Designing a minibinder against a Rhizobium ANTAR domain-containing protein

Target sequence: MPAPIEPIADLGLINSALKILCREAGIERDRREVLQVATLLMSLWKQGVRDQETMVELARRALAEVAPPASPGMREDASPDPC

Starting binder sequence: SEEEIIRRSRRLLRREGRKLQKVFDKIKALMEDEELSEEERERKIEEIAREFARTFGGGDEFVELAKRFLRRVVEEGLSDDAIIKGMLYVMAAA

Predicted complex (target, then binder):
């Protein structure tokens, strides 16, 4: 049945972004982490983000917080820096 | 601007991400409790829908949409992925 909410064609964007981000983060099996990403995407959606690439990019940045950029100079074993 | 959007999203995630998890957990518990009468189930559905709406500042329209979604969840036994998609739908449509 169309219980999976066929009218969410407008939300295919969010579902696609969620899958992309969860796969990138390796959290597909971690329900807690998936819900955190879903929460973030909901916030972006409510603020008017309607482009998949934009949604994914902004979500990546929001999740990165103060994490060191993955610049070409690899060296991340040094020390975690909570911010 | 993008930085304002990101900042608001981070704040929401930190404050409400655990609340959304609690809502999800309550939905799962509702689905798994086969001992509920129809009246008890509807009361729990309304309670969960109001908590969901409160997490995102939603009003009565949000609550009504969430209740319809929750009835579907219980009637069909939706998977975790479908539940998350439905929660996204309620937030986006309301």
């Amino acid at each position: 049945m169309p219980a999976p909410i066929e009218p969410i064609a407008d939300l295919g964007l969010i579902n696609s972004a969620l899958k992309i981000l969860c796969r990138e983060a390796g959290i597909e099996r971690d329900r807690r982490e998936v819900l955190q990403v879903a929460t973030l995407l909901m916030s972006l959606w409510k603020q008017g983000v309607r482009d998949q690439e934009t949604m994914v990019e902004l979500a990546r940045r929001a999740l990165a917080e103060v994490a060191p950029p993955a610049s070409p100079g690899m060296r991340e074993d040094a020390s975690p820096d909570p911010c | 601007s993008e930085e304002e959007i990101i900042r608001r999203s981070r704040r929401l995630l930190r404050r409400e991400g655990r609340k959304l998890q609690k809502v999800f957990d309550k939905i799962k518990a509702l689905m798994e409790d086969e001992e509920l009468s129809e009246e008890e189930r509807e009361r729990k559905i309304e309670e969960i829908a109001r908590e969901f709406a409160r997490t995102f500042g939603g009003g009565d329209e949000f609550v009504e949409l969430a209740k319809r979604f929750l009835r579907r969840v219980v009637e069909e036994g939706l998977s975790d992925d479908a539940i998350i998609k439905g929660m996204l739908y309620v937030m986006a449509a309301a």

The target is an ANTAR domain-containing protein from an unclassified Rhizobium, possibly just one domain of it, and the binder is a helical protein of 94 residues. The site takes in the target's N-terminal region and two helical stretches, Arg31 to Gln47 and Leu58 to Val66, which mix nonpolar side chains with polar and charged ones.

All structures and binding outcomes here are computed, not measured. Each mutant is built on and compared with the current lead, initially the starting binder. Target residues are identified as such, and all others belong to the binder.

What happens with p.Ile5Ala + p.Ile6Ala + p.Ile84Phe + p.Met87His?

Prediction: This mutant comes out far behind, with no reliable placement on the target. In the current lead, helix 1 rests Ile5 against target Gln47 and Ile6 against target Leu58, Arg61 and Ala62. On helix 4, Ile84 meets target Val34 and Leu35, while Met87 has no consistent partner. Lost packing or added bulk could be responsible.

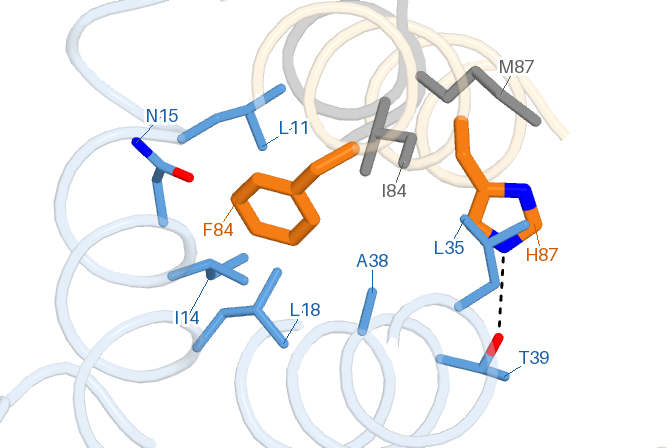
Mutations p.Ile84Phe + p.Met87His near target Leu35 and Ala38, with old side chains gray, new ones orange and target residues blue. Only one of the repeated predictions is pictured each time, with dashes for its possible hydrogen bonds; a bond that most other predictions lack is treated as absent in the text.

How does p.Glu3Ala + p.Arg10Gly fare?

Prediction: It comes out behind, and its docking is uncertain. Glu3 only grazes target Arg61, but Arg10 hydrogen-bonds to the backbone of target Arg61 and Ala62 and lies against target Glu65. Glycine removes that side chain and may also loosen helix 1.

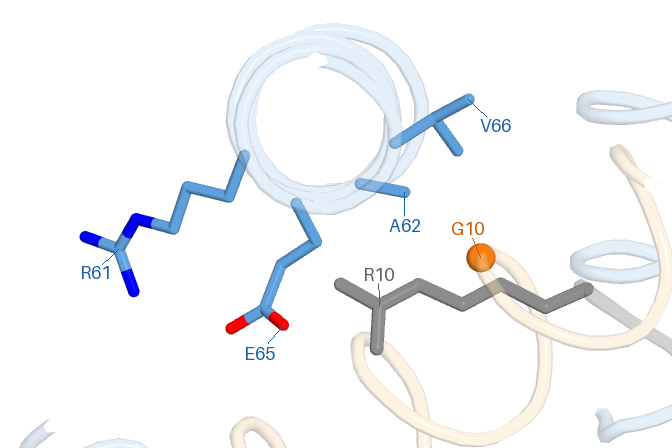
Mutation p.Arg10Gly beside target Arg61, Ala62 and Glu65.

What does p.Ile6His + p.Leu78Glu do?

Prediction: The pair falls behind, without a dependable model of the complex. Leu78, in a loop, has no regular contact at this stage. Polar histidine may be a poor substitute for Ile6 against target Leu58 and Ala62, although the two effects cannot be separated.

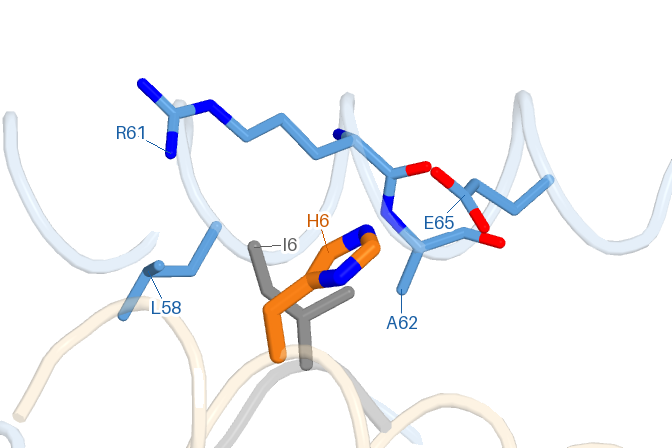
Mutation p.Ile6His among target Leu58, Arg61 and Ala62.

How does p.Leu12Ala + p.Lys85Glu compare?

Prediction: It comes out ahead and becomes the current lead. Position 12 on helix 1 skims target Thr39 and Ser43 before and after. Position 85 on helix 4 still brushes target Asn15 and now also target Lys19, where a negative charge may be more welcome. Gln21 gains packing against target Leu35, but these small shifts do not clearly explain the result.

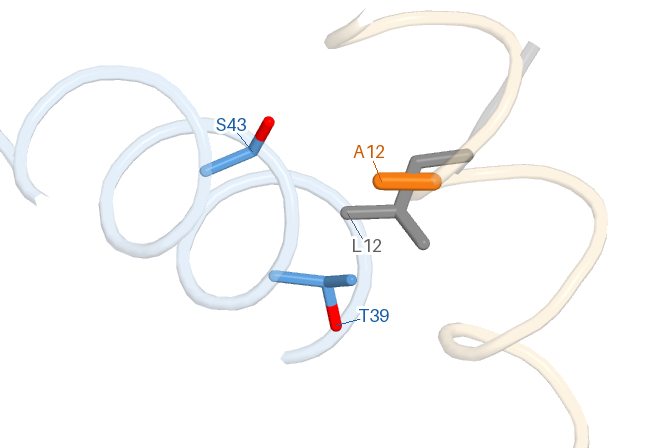
Mutation p.Leu12Ala near target Thr39 and Ser43.

What follows from p.Phe24Tyr + p.Ile84Val?

Prediction: The mutant comes out about level and is not kept. Tyrosine preserves the aromatic packing against target Arg31 and Leu35. The shorter valine retains target Leu35 but loses Val34, while Asp25 gains a salt bridge to target Arg32. Together these conservative changes seem tolerated.

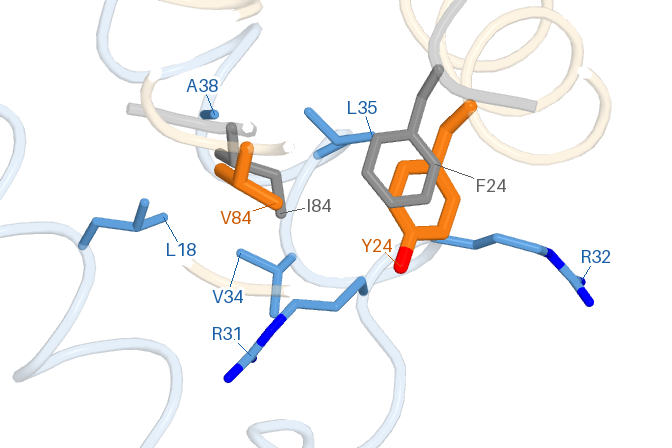
Mutations p.Phe24Tyr + p.Ile84Val with target Arg31, Val34 and Leu35.

Where does p.Glu2Arg + p.Arg72Gly land?

Prediction: It is roughly even, so the current lead stays. Position 2 still lies against target Leu58 and trades a salt bridge with target Arg61 for one with target Glu57, suggesting that either charge can find a partner. Position 72 on helix 3 makes no lasting contact in either design.

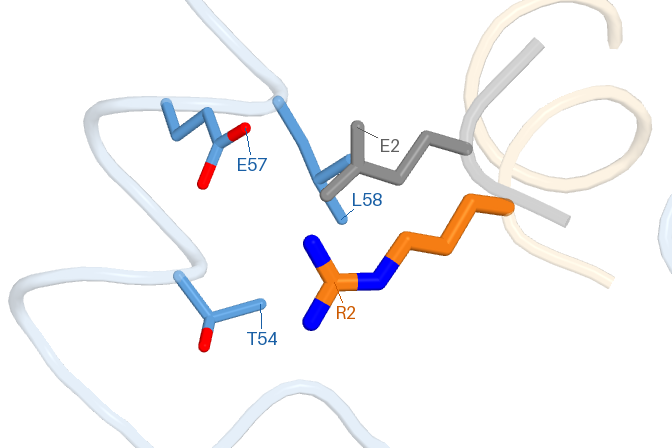
Mutation p.Glu2Arg near target Glu57 and Leu58, with the old binder overlaid on the new pose.

What happens with p.Ser9Arg + p.Ala12Thr + p.Phe24Ala + p.Leu88Met?

Prediction: This set drops far behind, and no convincing complex emerges. In the current lead, Ser9 hydrogen-bonds to target Ser43 and Gln47, Phe24 covers target Arg31 and Leu35, Leu88 meets target Ala38, and Ala12 is peripheral. Crowding at position 9 and losing the ring at 24 are both plausible causes.

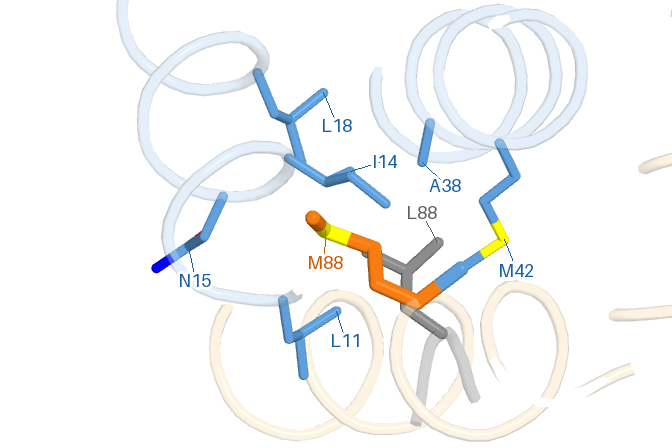
Mutation p.Leu88Met near target Ile14, Ala38 and Met42.

How does p.Glu2Ala + p.Ile6Gln fare?

Prediction: It comes out far behind. Ala2 gives up the salt bridge to target Arg61 and the packing against target Leu58. Gln6 hydrogen-bonds to the backbone of target Leu58 and Ala62, but it too stops packing against that leucine. The new polar bonds apparently cannot make up for these losses.

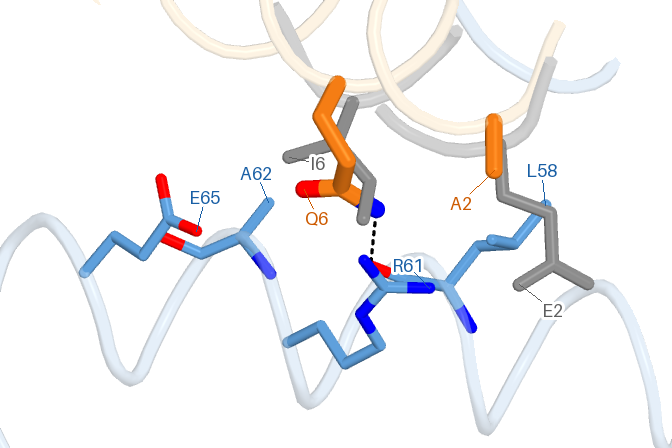
Mutations p.Glu2Ala + p.Ile6Gln beside target Leu58, Arg61 and Ala62.

What does p.Tyr89Gln + p.Met91Gln do?

Prediction: The mutant moves ahead, and both helix 4 mutations are carried forward. Gln89 keeps tyrosine's contact with target Leu11 but drops target Glu6 and Ile8. Gln91 merely brushes target Met42, where methionine packs. Elsewhere, Leu20 gains contact with target Thr39, Gln21 shifts from target Leu35 to Gln36, and Asp25 pairs with target Arg32. Since the mutated positions lose packing, the benefit may lie in how the whole binder sits.

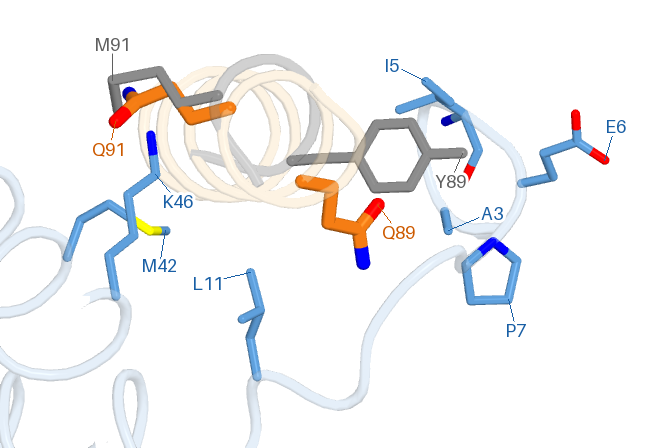
Mutations p.Tyr89Gln + p.Met91Gln with target Glu6, Leu11 and Met42.

How does p.Arg8Asp + p.Asp25Arg compare?

Prediction: These helix 1 charge reversals put the design behind. The short Asp8 hardly reaches target Gln47, which Arg8 lies against. Arg25 forfeits the salt bridge to target Arg32, as expected when both side chains are positive.

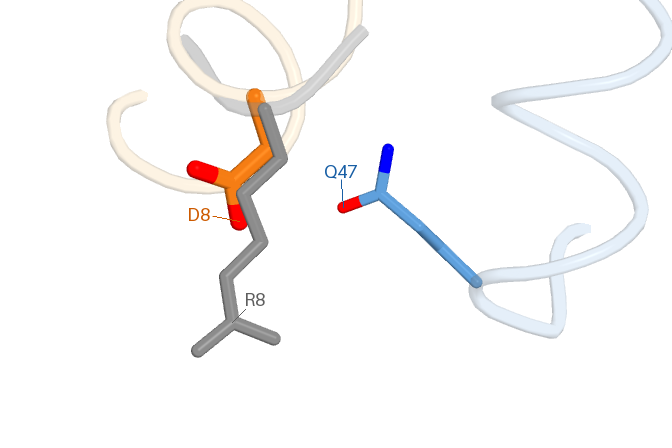
Mutation p.Arg8Asp beside target Gln47.

What follows from p.Ser9Phe + p.Leu20Trp + p.Gln89Leu + p.Ala93Phe?

Prediction: The mutant ends up far behind, with its position unresolved. Phenylalanine cannot reproduce Ser9's hydrogen bonds to target Ser43 and Gln47. Large rings also replace Leu20, against target Leu35 and Thr39, and Ala93, near target Ile8, while position 89 loses its amide beside target Leu11. Overcrowding is a reasonable guess.

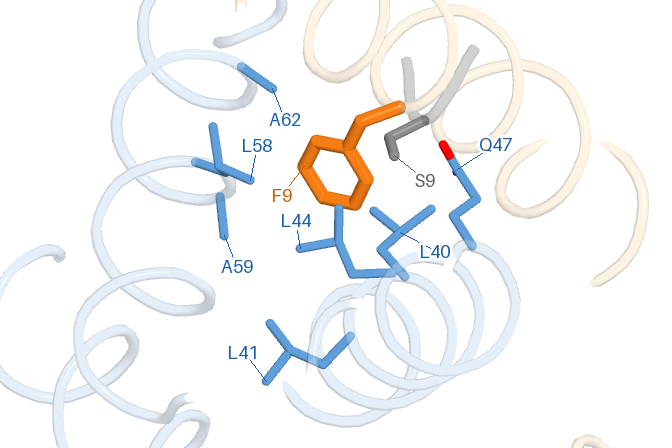
Mutation p.Ser9Phe among target Leu40, Leu44 and Gln47.

Where does p.Arg10Glu + p.Leu78Gln land?

Prediction: It lands far behind and cannot be placed reliably. In the current lead, Arg10 forms a salt bridge with target Glu65 and rests against target Ala62 and Val66, whereas Leu78 has no regular partner. Glutamate at position 10 probably turns attraction into repulsion.

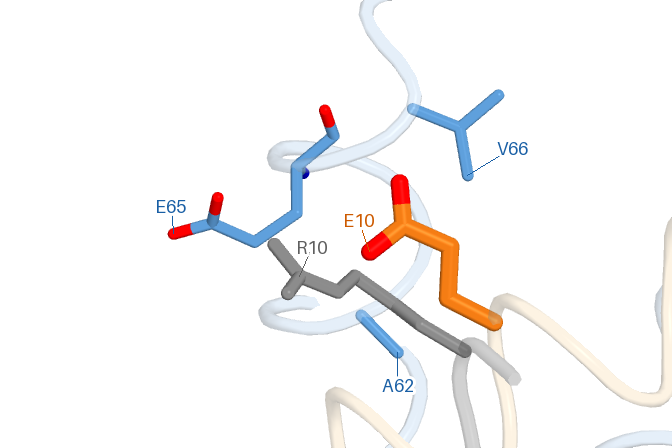
Mutation p.Arg10Glu near target Ala62, Glu65 and Val66.

What happens with p.Glu4Ala + p.Asp25Phe + p.Asp80Ser + p.Ala82Thr?

Prediction: This set comes out ahead and becomes the current lead. On helix 1, Ala4 sheds a faint contact with target Gln47, and Phe25 exchanges the salt bridge to target Arg32 for packing against it. On helix 4, Ser80 adds a hydrogen bond to target Arg31, and Thr82 newly reaches target Pro4. Glu3 gains a salt bridge to target Arg61 and Gln89 a hydrogen bond to the backbone of target Ile8, although Asp81 and Ile84 lose contacts. No single mutation can take the credit.

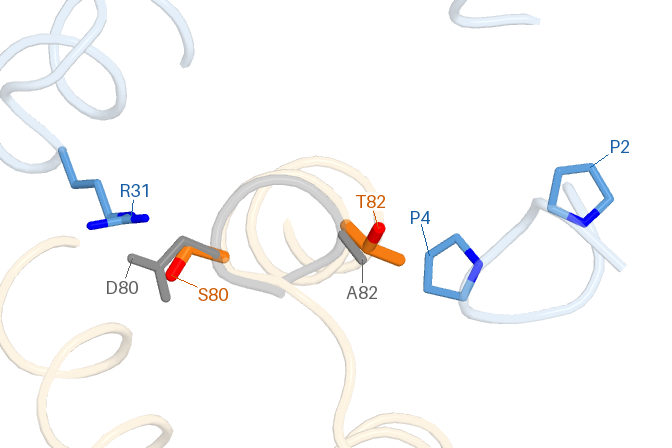
Mutations p.Asp80Ser + p.Ala82Thr with target Pro2, Pro4 and Arg31.

How does p.Phe69Val + p.Leu88Arg fare?

Prediction: The pair falls far behind, with no trustworthy docking. In the current lead, Phe69 on helix 3 covers target Pro4 and Ile5, and Leu88 fits against target Ala38 and Met42. Shrinking one and charging the other likely suits these nonpolar patches poorly.

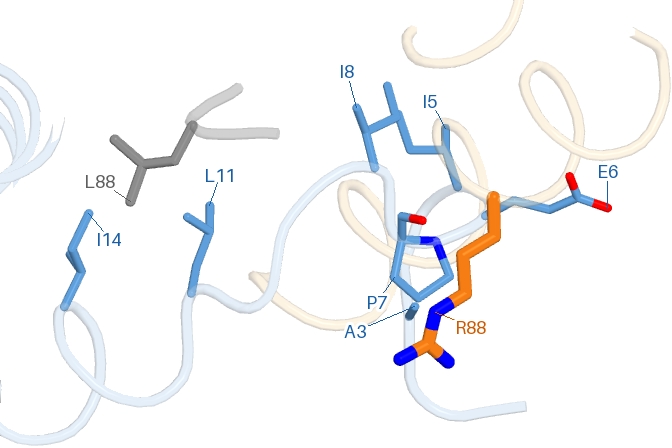
Mutation p.Leu88Arg, overlaid on the earlier design's pose, near target Ile5, Ile8 and Leu11.

What does p.Leu13Tyr + p.Phe24Tyr do?

Prediction: It leaves the design behind the current lead. Leu13 on helix 1 sits against target Gln36 and Thr39. Tyrosine keeps the former, adding a backbone hydrogen bond, and trades the latter for target Val37, Leu40, Leu63 and Val66. Meanwhile Glu3, Leu20 and Phe69 lose contacts. Tyr24 keeps its partners and appears in an earlier level mutant, so Tyr13 is the likelier cause.

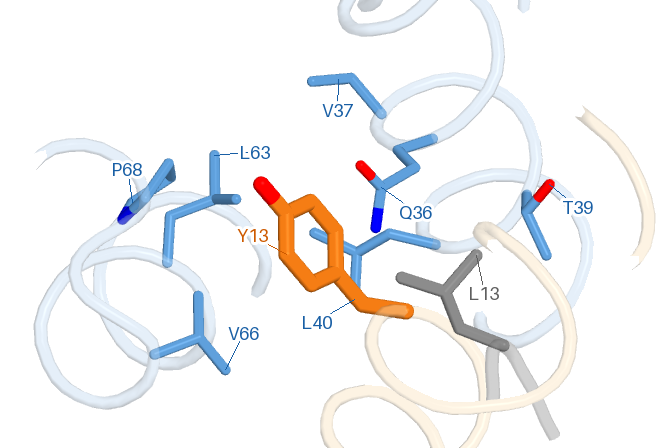
Mutation p.Leu13Tyr among target Gln36, Thr39, Leu40 and Val66.

How does p.Ile6Leu + p.Leu13Tyr compare?

Prediction: This mutant also comes out behind. Leu6 retains isoleucine's partners, while Tyr13 again spreads its contacts, now hydrogen-bonding to target Glu33. Glu3 loses its salt bridge to target Arg61, and Ser80 its hydrogen bond to target Arg31. Both Tyr13 mutants suggest that extra local contact can cost fit elsewhere.

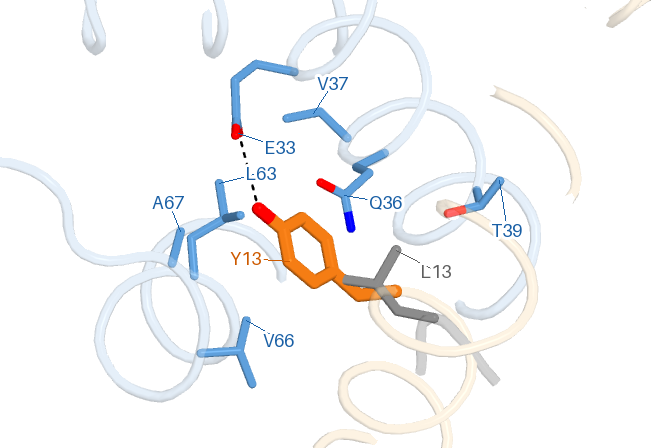
Mutation p.Leu13Tyr near target Glu33, Gln36 and Leu63.

What follows from p.Glu2Trp + p.Glu3Trp + p.Arg8Tyr + p.Arg72Met?

Prediction: The result is far behind, and the complex is poorly defined. The mutations remove both glutamates that pair with target Arg61, the Arg8 that hydrogen-bonds to target Gln47, and the Arg72 that now bonds to the backbone of target Ala3 and Pro4. Uncharged replacements probably cannot sustain these polar links.

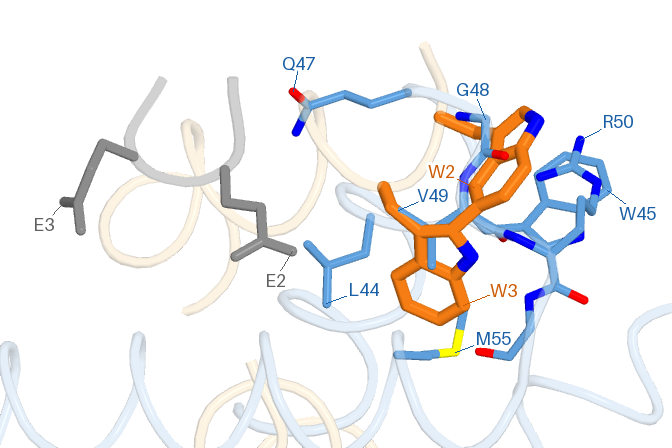
Mutations p.Glu2Trp + p.Glu3Trp, overlaid on the earlier design's pose, near target Gln47, Arg50 and Met55.

Where does p.Glu2Tyr + p.Ala4Ser + p.Leu20Trp + p.Leu78Met land?

Prediction: It comes out far behind. Tyr2 lies against target Thr54 and Leu58 but lacks the salt bridge to target Arg61. Ser4 just grazes target Gln47, Trp20 keeps target Thr39, and Met78 loses the contact that leucine now makes with target Pro4. Gln89 and Gln91 also lose hydrogen bonds, so the cost seems spread across the interface.

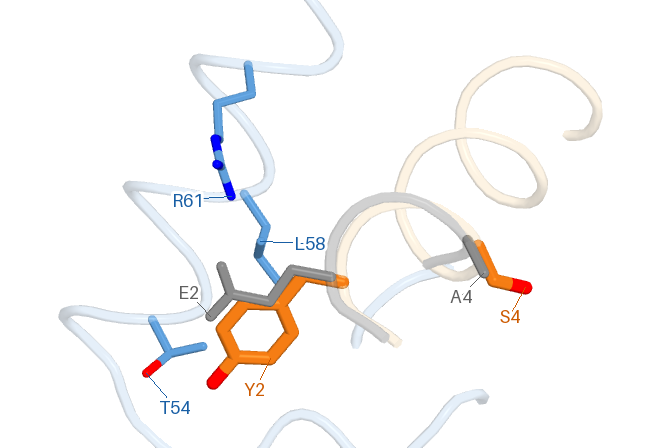
Mutations p.Glu2Tyr + p.Ala4Ser with target Thr54, Leu58 and Arg61.

What happens with p.Ile6Glu + p.Ala93Tyr?

Prediction: The mutant falls far behind. Glu6 forms a salt bridge to target Arg61 as Glu3 loses its own, but it abandons target Leu58 and Ala62 and approaches the like-charged target Glu65. Tyr93 loses alanine's packing against target Ile8. Lost nonpolar contact and repulsion may both contribute.

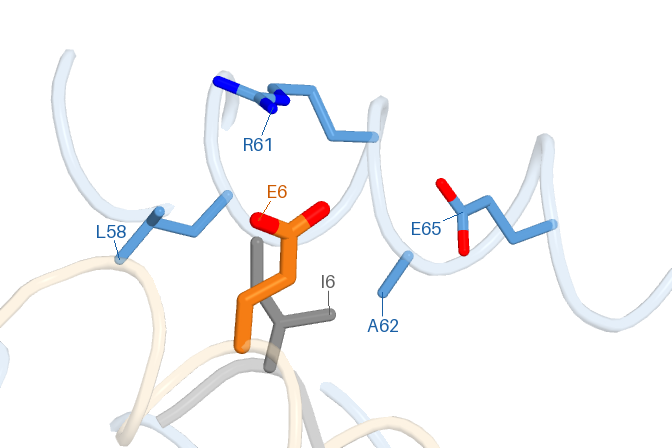
Mutation p.Ile6Glu among target Leu58, Arg61, Ala62 and Glu65.

The best design overall comes out far ahead of the starting binder in the prediction, with a confidently modelled interface. It carries p.Glu4Ala + p.Leu12Ala + p.Asp25Phe + p.Asp80Ser + p.Ala82Thr + p.Lys85Glu + p.Tyr89Gln + p.Met91Gln.

Final binder sequence: SEEAIIRRSRRALRREGRKLQKVFFKIKALMEDEELSEEERERKIEEIAREFARTFGGGDEFVELAKRFLRRVVEEGLSSDTIIEGMLQVQAAA

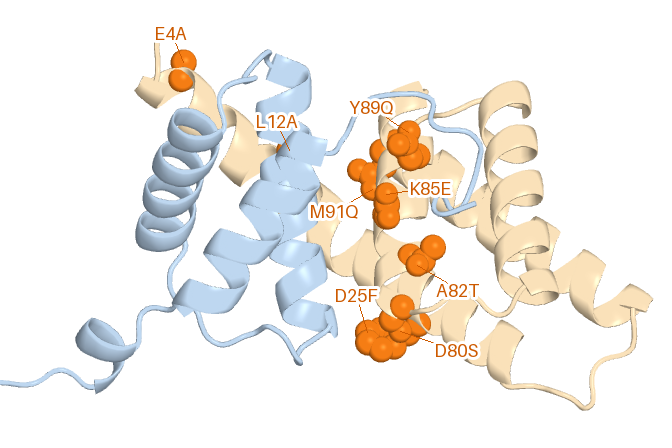
The final complex, with the target pale blue, the binder pale orange and side chains that differ from the start as orange spheres.

Because every mutant combines mutations, preferences at single positions are inferences. Along helix 1, the predictions favor a nonpolar residue at 6 against target Leu58 and Ala62, a small hydrogen-bonding one at 9 for target Ser43 and Gln47, and arginine at 10 opposite target Glu65. They also favor a salt-bridging side chain at 2, Ile5 and Arg8 beside target Gln47, leucines at 13 and 20, and an aromatic ring at 24.

Elsewhere, they favor nonpolar packing by Ile84 and Leu88 against target Leu35, Ala38 and Met42, and by Phe69 against target Pro4 and Ile5, with neutral polar residues at 80, 82, 89 and 91. They disfavor polar side chains at 6, glycine or glutamate at 10, a positive charge at 88, and added bulk at 9, 13, 20 or 93.